# Nanobody design against the ClpS adaptor

Target, the ATP-dependent Clp protease adaptor ClpS from an Armatimonadota bacterium: MSVAEMRTGTATDERQDTGTDAGLTLPRKVVLHNCSCHTFQQVIVALVKSLNMSTDQAEQLAWMVHLTGAAVVYEGDVERCELIASQIEAWAGPGSTGLPLKVTVEE

Starting nanobody: QVQLQESGGGLVQAGGSLRLSCAASGSVSSLKNLGWYRQAPGKQREFVAISHGEKTKYAGSVKGRFTISRDNAKNTVYLQMNSLEPEDTAVYYCNVLQNLILYWGQGTQVTVSA

Modelled complex:
Amino acid sequence: MSVAEMRTGTATDERQDTGTDAGLTLPRKVVLHNCSCHTFQQVIVALVKSLNMSTDQAEQLAWMVHLTGAAVVYEGDVERCELIASQIEAWAGPGSTGLPLKVTVEE
Amino acid sequence: QVQLQESGGGLVQAGGSLRLSCAASGSVSSLKNLGWYRQAPGKQREFVAISHGEKTKYAGSVKGRFTISRDNAKNTVYLQMNSLEPEDTAVYYCNVLQNLILYWGQGTQVTVSA
């Protein structure tokens, strides 16, 4: 696996308390990125613990990340996404290089 | 909801071939993220093949012998299994990941006799 690109800088939109019908806040996505720094098992544990998903689902997602470079693992509001991304990094721990698992919150 | 039904399993002699089918029905939006797994008696379920879009990955033990494919018009996933060995004996399961929900079939038995 290679880390093709890391999309950082999760845009944290300021919450709008307007009554506009246009809707300025989009759901956010937690995106897990491929890296050579963590084992398959570390990734599976991180997904299971952070998202309470089954090990089967976590394994399928890990393979998707390996195969295509990235996969969406959660979609929801920005605060929830930021919490989940932080939990995934915490459960995965440092990788072989000492760097955290690459997890971003994207639009 | 997506429902998956495998077929095509059976008894075959070593060196033979089988083609497994997995028919998807229900609220199928696309067959983009799909896989095959197998479980032999007394063993944990193991990865066999996965497809995401046009990309595929195979377990090392089956690479070169098995081919995953699909027919989107029929909402059907296939696993072509060639050069079968007794160690390939297992219940084979297909799965589909759609909208972050993993759906499994009921499995089909493949038995490879020496």

The site was a helical stretch of the target from D56 to T68, with the nearby strand residues V73 and Y74. The helix offered a polar end (D56, Q57, Q60) and a largely hydrophobic surface (L61, W63, M64, L67). The nanobody met it with all three CDRs and several framework residues, including R45 in a salt bridge with the target's D56.

All structures and binding outcomes here came from computation, not from experiments. Residues are numbered sequentially along each chain, without an antibody numbering scheme. Every mutation was in the binder, and each round was compared with the baseline, the best design up to then.

1. The first round combined T56I in CDR2 with L100D and L102R in CDR3. T56 had grazed the target's L67. L100 had made a backbone hydrogen bond to the target's Q57 and rested on V73 and Y74, while L102 lay along the target's D56, Q57 and Q60. The variant came out behind in the prediction and could not be placed reliably. Putting charges in place of two interface leucines may have been costly, but the mutations were not separated here.

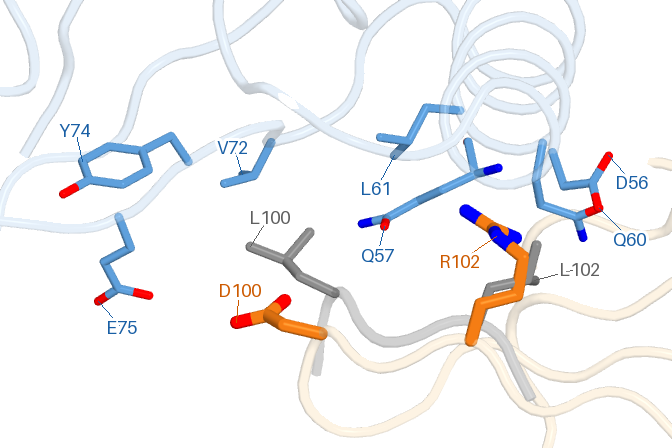
L102R and L100D overlaid on the earlier pose near the target's D56, Q57, Q60 and Y74, with old side chains gray, new ones orange and target residues blue. Each close-up shows one of several predicted models, with close polar atoms joined by dashes; a bond that most other predictions lack is treated as absent in the text.

2. H52Y replaced a CDR2 histidine that touched the target's T68. It was predicted to impair binding. No dependable pose emerged, so the cause was unclear, although tyrosine's length and hydroxyl may have been hard to accommodate at this end of the helix.

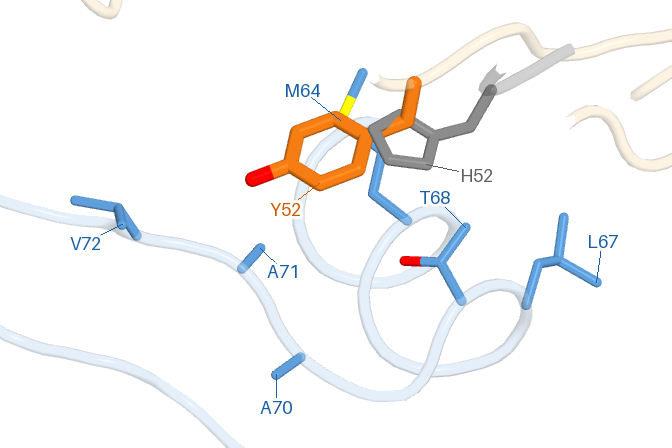
H52Y beside the target's M64, L67 and T68.

3. K55R, T56H and N95T were made together. K55 had leaned on the target's L67, which T56 only brushed, and N95 in CDR3 had hydrogen-bonded to the target's Q60. This combination scored below the baseline, with an uncertain binding mode. The shorter threonine might have failed to reach Q60, though either CDR2 mutation could also have been responsible.

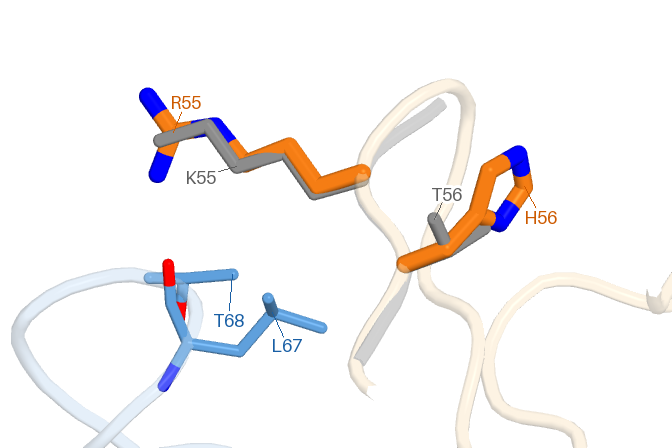
K55R and T56H superimposed on the earlier pose by the target's L67 and T68.

4. L102S put a small polar residue where leucine had covered the target's D56, Q57 and Q60. The prediction placed it behind and yielded no trustworthy complex. Even polar side chains have nonpolar carbons, and leucine probably shielded these in a way serine could not.

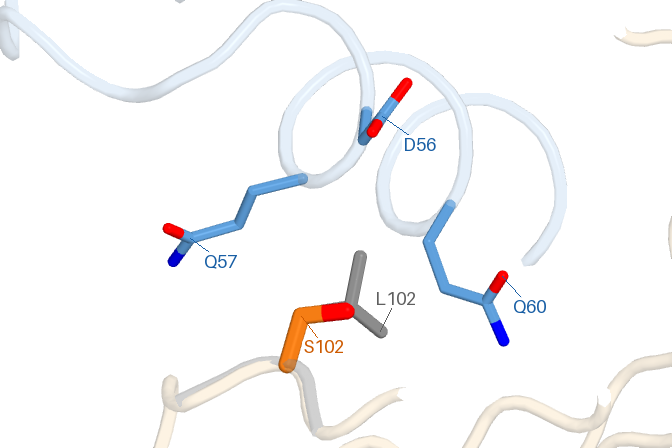
L102S laid onto the earlier pose with the target's D56, Q57 and Q60.

5. K55F exchanged the lysine lying against the target's L67 for an aromatic ring. It scored below the baseline, and the model could not settle on a pose. Lysine's flexible chain may have fitted alongside L67 more easily than a rigid ring.

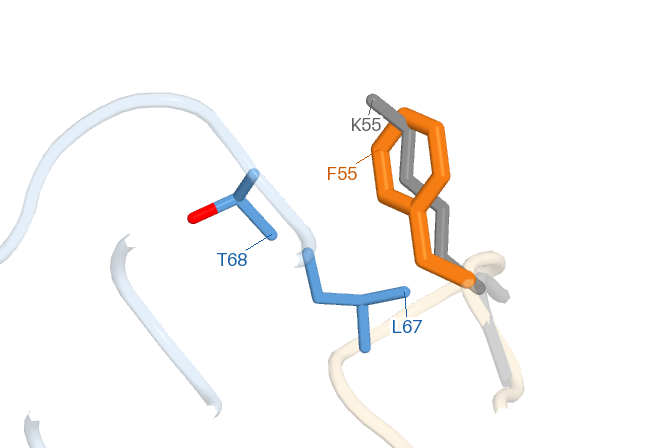
K55F overlaid on the earlier pose next to the target's L67 and T68.

6. G35I added a side chain at a CDR1 position that had only just reached the target's Q60. The mutation was predicted to improve binding and entered the baseline. I35 pressed against the target's Q60 and W63, probably filling space that glycine had left empty. Its neighbours adjusted too: N33 gained a backbone hydrogen bond to Q60, Y37 switched its hydrogen bond from Q60 to the target's E59, and I50 traded contact with Q60 for the target's L67.

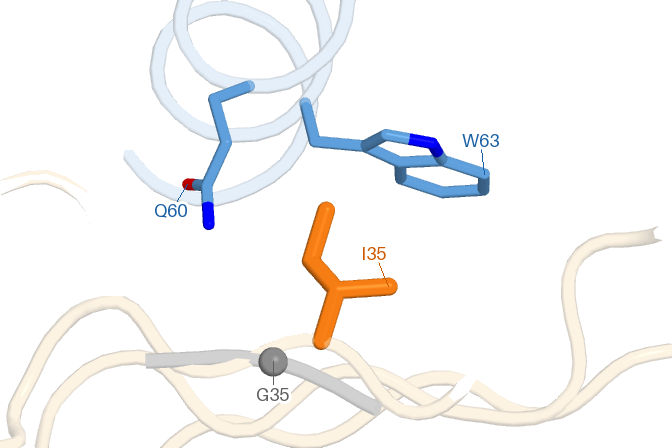
G35I with the target's Q60 and W63.

7. L100D was next tested alone. The leucine now sat against the target's L61, V73 and Y74, and kept its backbone hydrogen bond to the target's Q57. The variant came out far behind in the prediction, without a reliable pose. A carboxylate is costly to strip of water and was probably a poor match for this hydrophobic patch.

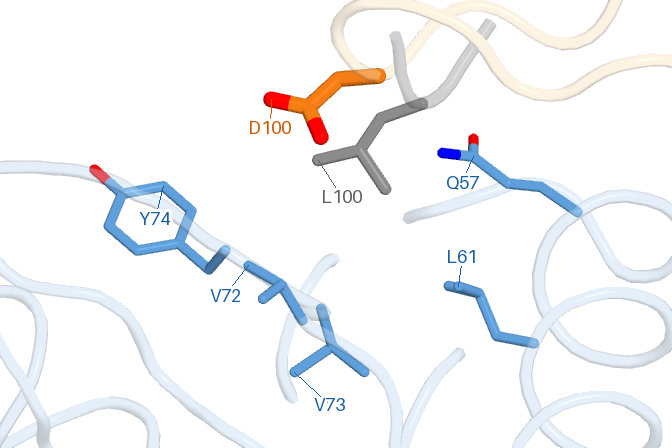
L100D among the target's Q57, L61, V73 and Y74.

8. I50L altered the branching of a CDR2 side chain that touched the target's W63 and L67. It scored far below the baseline, and its placement was uncertain. Since the two residues are equal in size and similarly hydrophobic, shape was the likely issue, perhaps a need for branching close to the backbone.

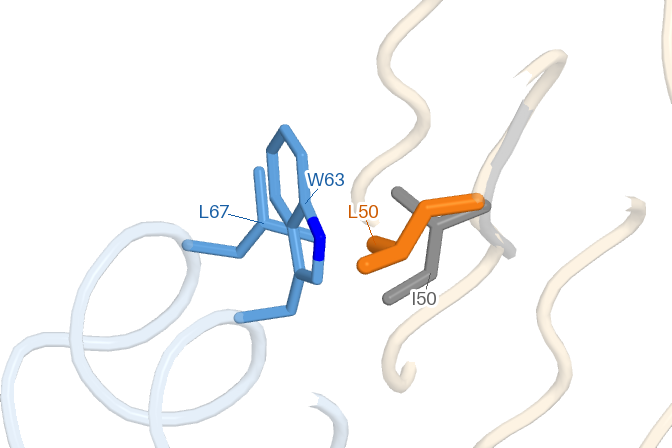
I50L superimposed on the earlier pose beside the target's W63 and L67.

9. N33F, H52F and L100G came as a set. N33 had bonded through its backbone to the target's Q60 and touched M64, H52 had met the target's M64 and T68, and L100 had covered the patch around the target's V73. Together they were predicted to impair binding severely, and no credible complex formed. Glycine would have left that patch bare, but the round could not single out a cause.

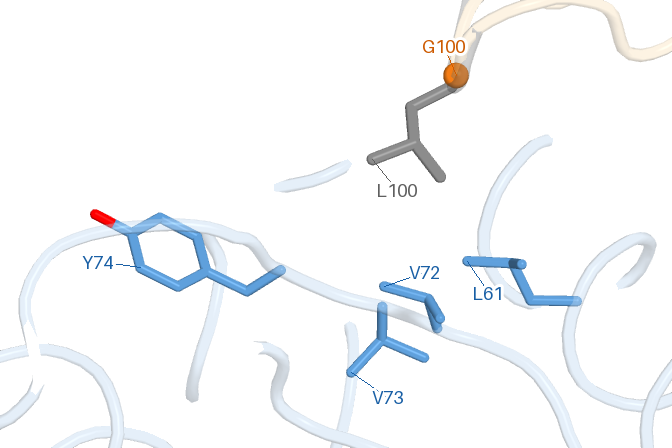
L100G near the target's L61, V73 and Y74.

10. L34Q changed a CDR1 leucine with only marginal contact to the target's Q60. The result fell far behind in the prediction, with no well-defined pose. So slight a contact did not explain this. The position usually points into a nanobody's core, so glutamine may have disturbed the loop's support.

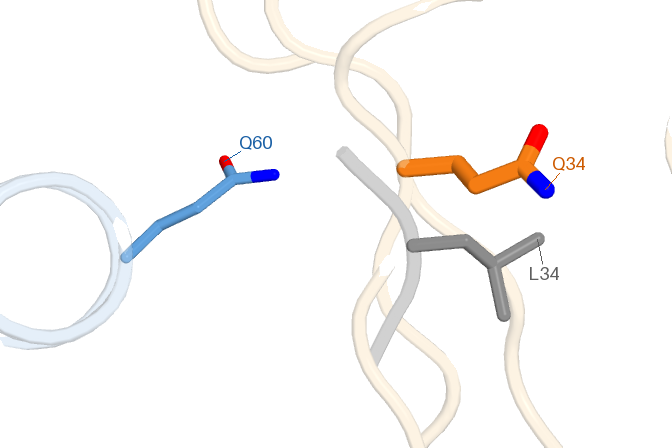
L34Q and the target's Q60.

11. H52F, on its own, replaced the histidine lying against the target's M64 and T68. It came out ahead in the prediction and was carried forward. F52 kept both contacts and also reached the target's Q60, W63 and L67. A nonpolar ring apparently suited this surface better than histidine. Tyrosine's earlier result might have reflected its hydroxyl, although that test preceded G35I.

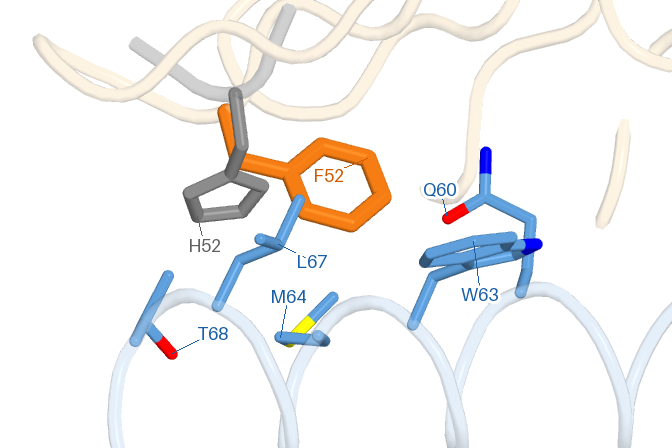
H52F against the target's Q60, W63, M64, L67 and T68.

12. L102E introduced an acid where leucine now touched the target's D56 and Q60. Predicted binding was greatly impaired, and the pose was unresolved. Repulsion from D56 was plausible, but neutral serine had also lost ground, suggesting that the leucine's nonpolar surface mattered in itself.

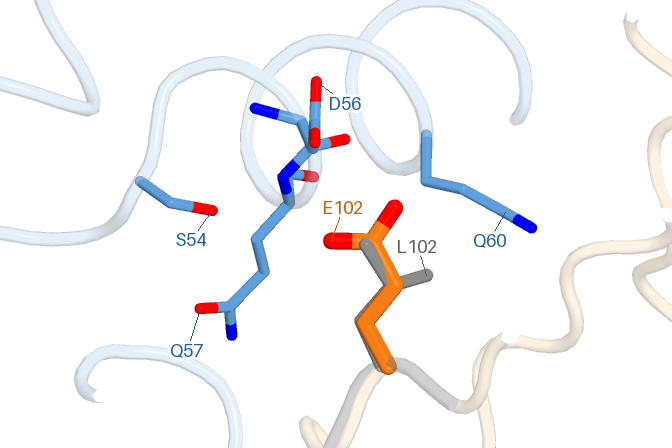
L102E overlaid on the earlier pose by the target's D56, Q57 and Q60.

13. This round joined F52L, K57L and I101Q. F52 had spanned the target's Q60, W63, M64, L67 and T68, the binder's K57 had lain across W63 and L67, and I101 had no consistent partner. The design scored far below the baseline. L52 lost Q60 and T68, L57 lost L67, and Q101 likewise made no lasting contact. The hydrogen bonds from Y37 to the target's E59 and from N95 to Q60 also vanished, suggesting a general loosening that could not be assigned to one mutation.

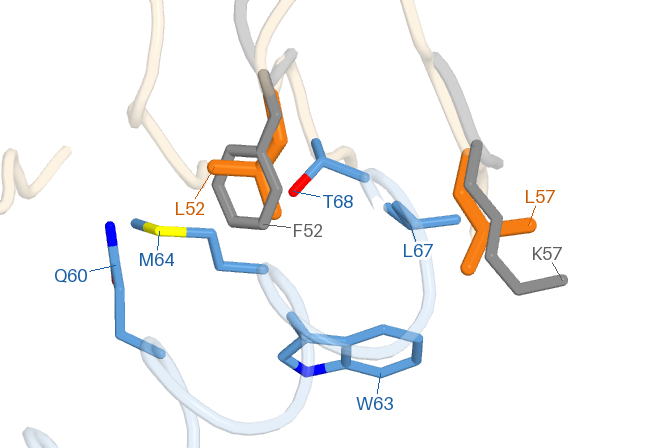
F52L and K57L with the target's W63, M64, L67 and T68.

14. F52V shrank the ring that stretched along the target's helix from Q60 to T68. The prediction put it far behind. V52 retained only T68, so with its neighbours unchanged, valine seemed too short to cover the same surface.

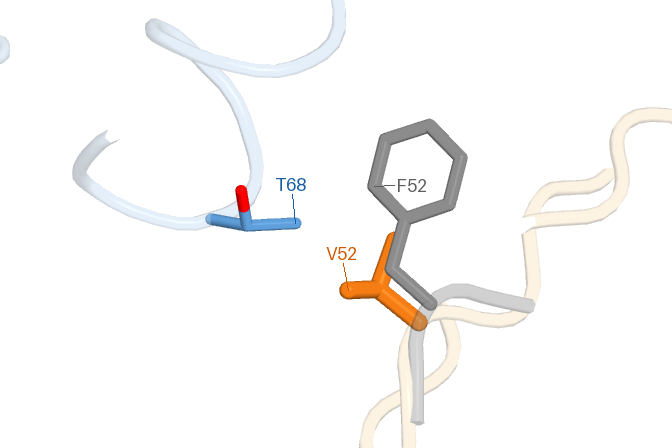
F52V near the target's T68, with the old binder laid onto the new pose.

15. N33D, F52L and V96L were combined. N33 had engaged the target's Q60 and M64, F52 had made its broad contact with the helix, and V96 in CDR3 had skimmed Q60. They were predicted to impair binding sharply and gave no reliable arrangement. The added charge and the lost ring were both possible causes.

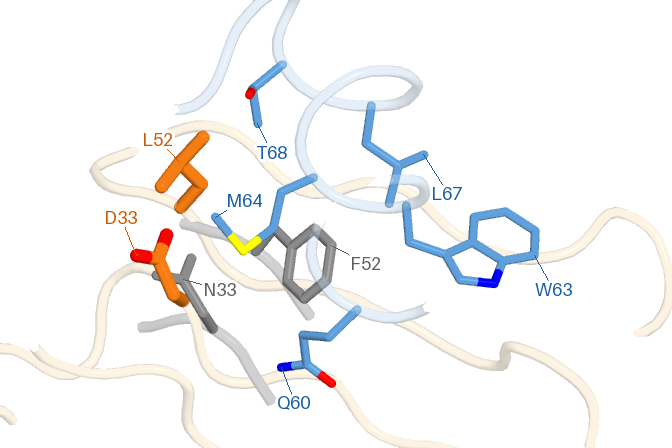
F52L and N33D around the target's Q60, W63 and M64.

16. N33S, I50V and F52V made three residues smaller at once. N33 had touched the target's M64 and bonded to Q60 through its backbone, I50 had met the target's W63 and L67, and F52 had reached from Q60 to T68. The trio scored above the baseline and replaced it. S33 hydrogen-bonded to Q60 and still touched M64, V50 kept W63, and V52 contacted M64, L67 and T68. Because F52V alone had scored far lower, its companions evidently changed its effect, perhaps by letting the loops settle closer to the helix. Their separate contributions remained unknown.

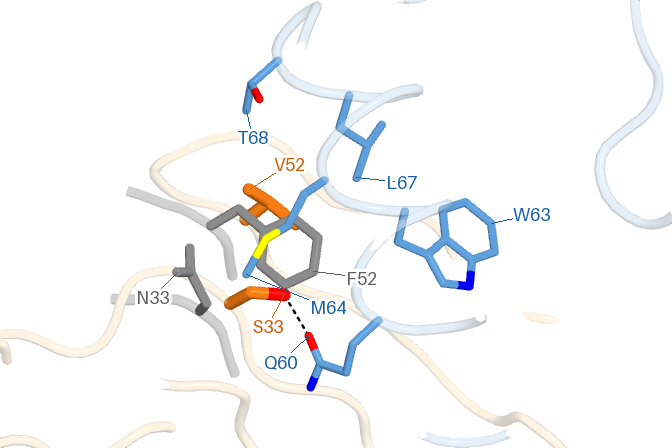
F52V and N33S alongside the target's Q60, M64, L67 and T68.

17. V96N made a polar residue of the valine that skimmed the target's Q60. It came out about level in the prediction, and the baseline was kept. N96 remained peripheral, which probably explained the tolerance, and a new contact between V50 and the target's L67 brought no clear benefit.

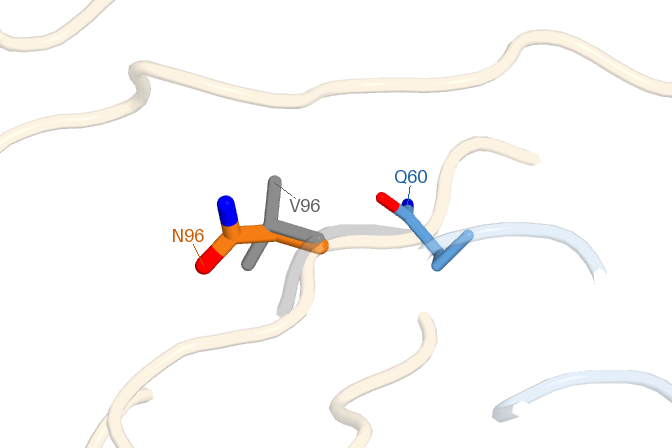
V96N near the target's Q60.

The best design came from round 16 and carried N33S, G35I, I50V and H52V relative to the start. It came out far ahead of the starting nanobody in the prediction, with a confidently modelled interface.

Final nanobody: QVQLQESGGGLVQAGGSLRLSCAASGSVSSLKSLIWYRQAPGKQREFVAVSVGEKTKYAGSVKGRFTISRDNAKNTVYLQMNSLEPEDTAVYYCNVLQNLILYWGQGTQVTVSA

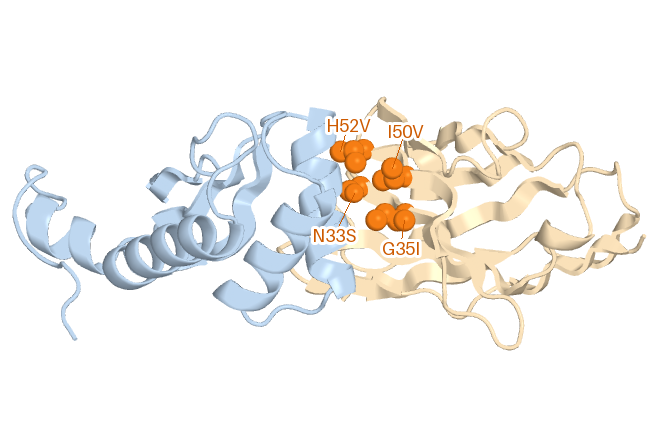
The final complex, with the target pale blue, the binder pale orange and the side chains that differ from the start as orange spheres.

The predictions favored a binder that combined close nonpolar contact with hydrogen bonds around the target's Q60. In the final model, the binder's S33 and N95 supplied those bonds, while I35 lay against the target's E59 and Q60. Y37 bonded to E59 and R45 paired with the target's D56, although neither was mutated.

Along the hydrophobic surface, the binder's F47, V50 and K57 met the target's W63, and V52 covered the target's M64, L67 and T68. The binder's K55 touched L67 and bonded to its backbone. Position 52 favored a nonpolar side chain sized to its neighbours: phenylalanine with N33 and I50, or valine with S33 and V50. In CDR3, L97 met the target's Q60, L61 and M64, and leucine was preferred both at 100, against the target's L61 and V73, and at 102, against the target's D56 and Q57.

The predictions argued against an acid at binder position 100, a small polar or acidic residue at 102, glutamine at 34, leucine at 50, tyrosine at 52 and phenylalanine at 55. They also disfavored shrinking position 52 without adjusting the residues around it.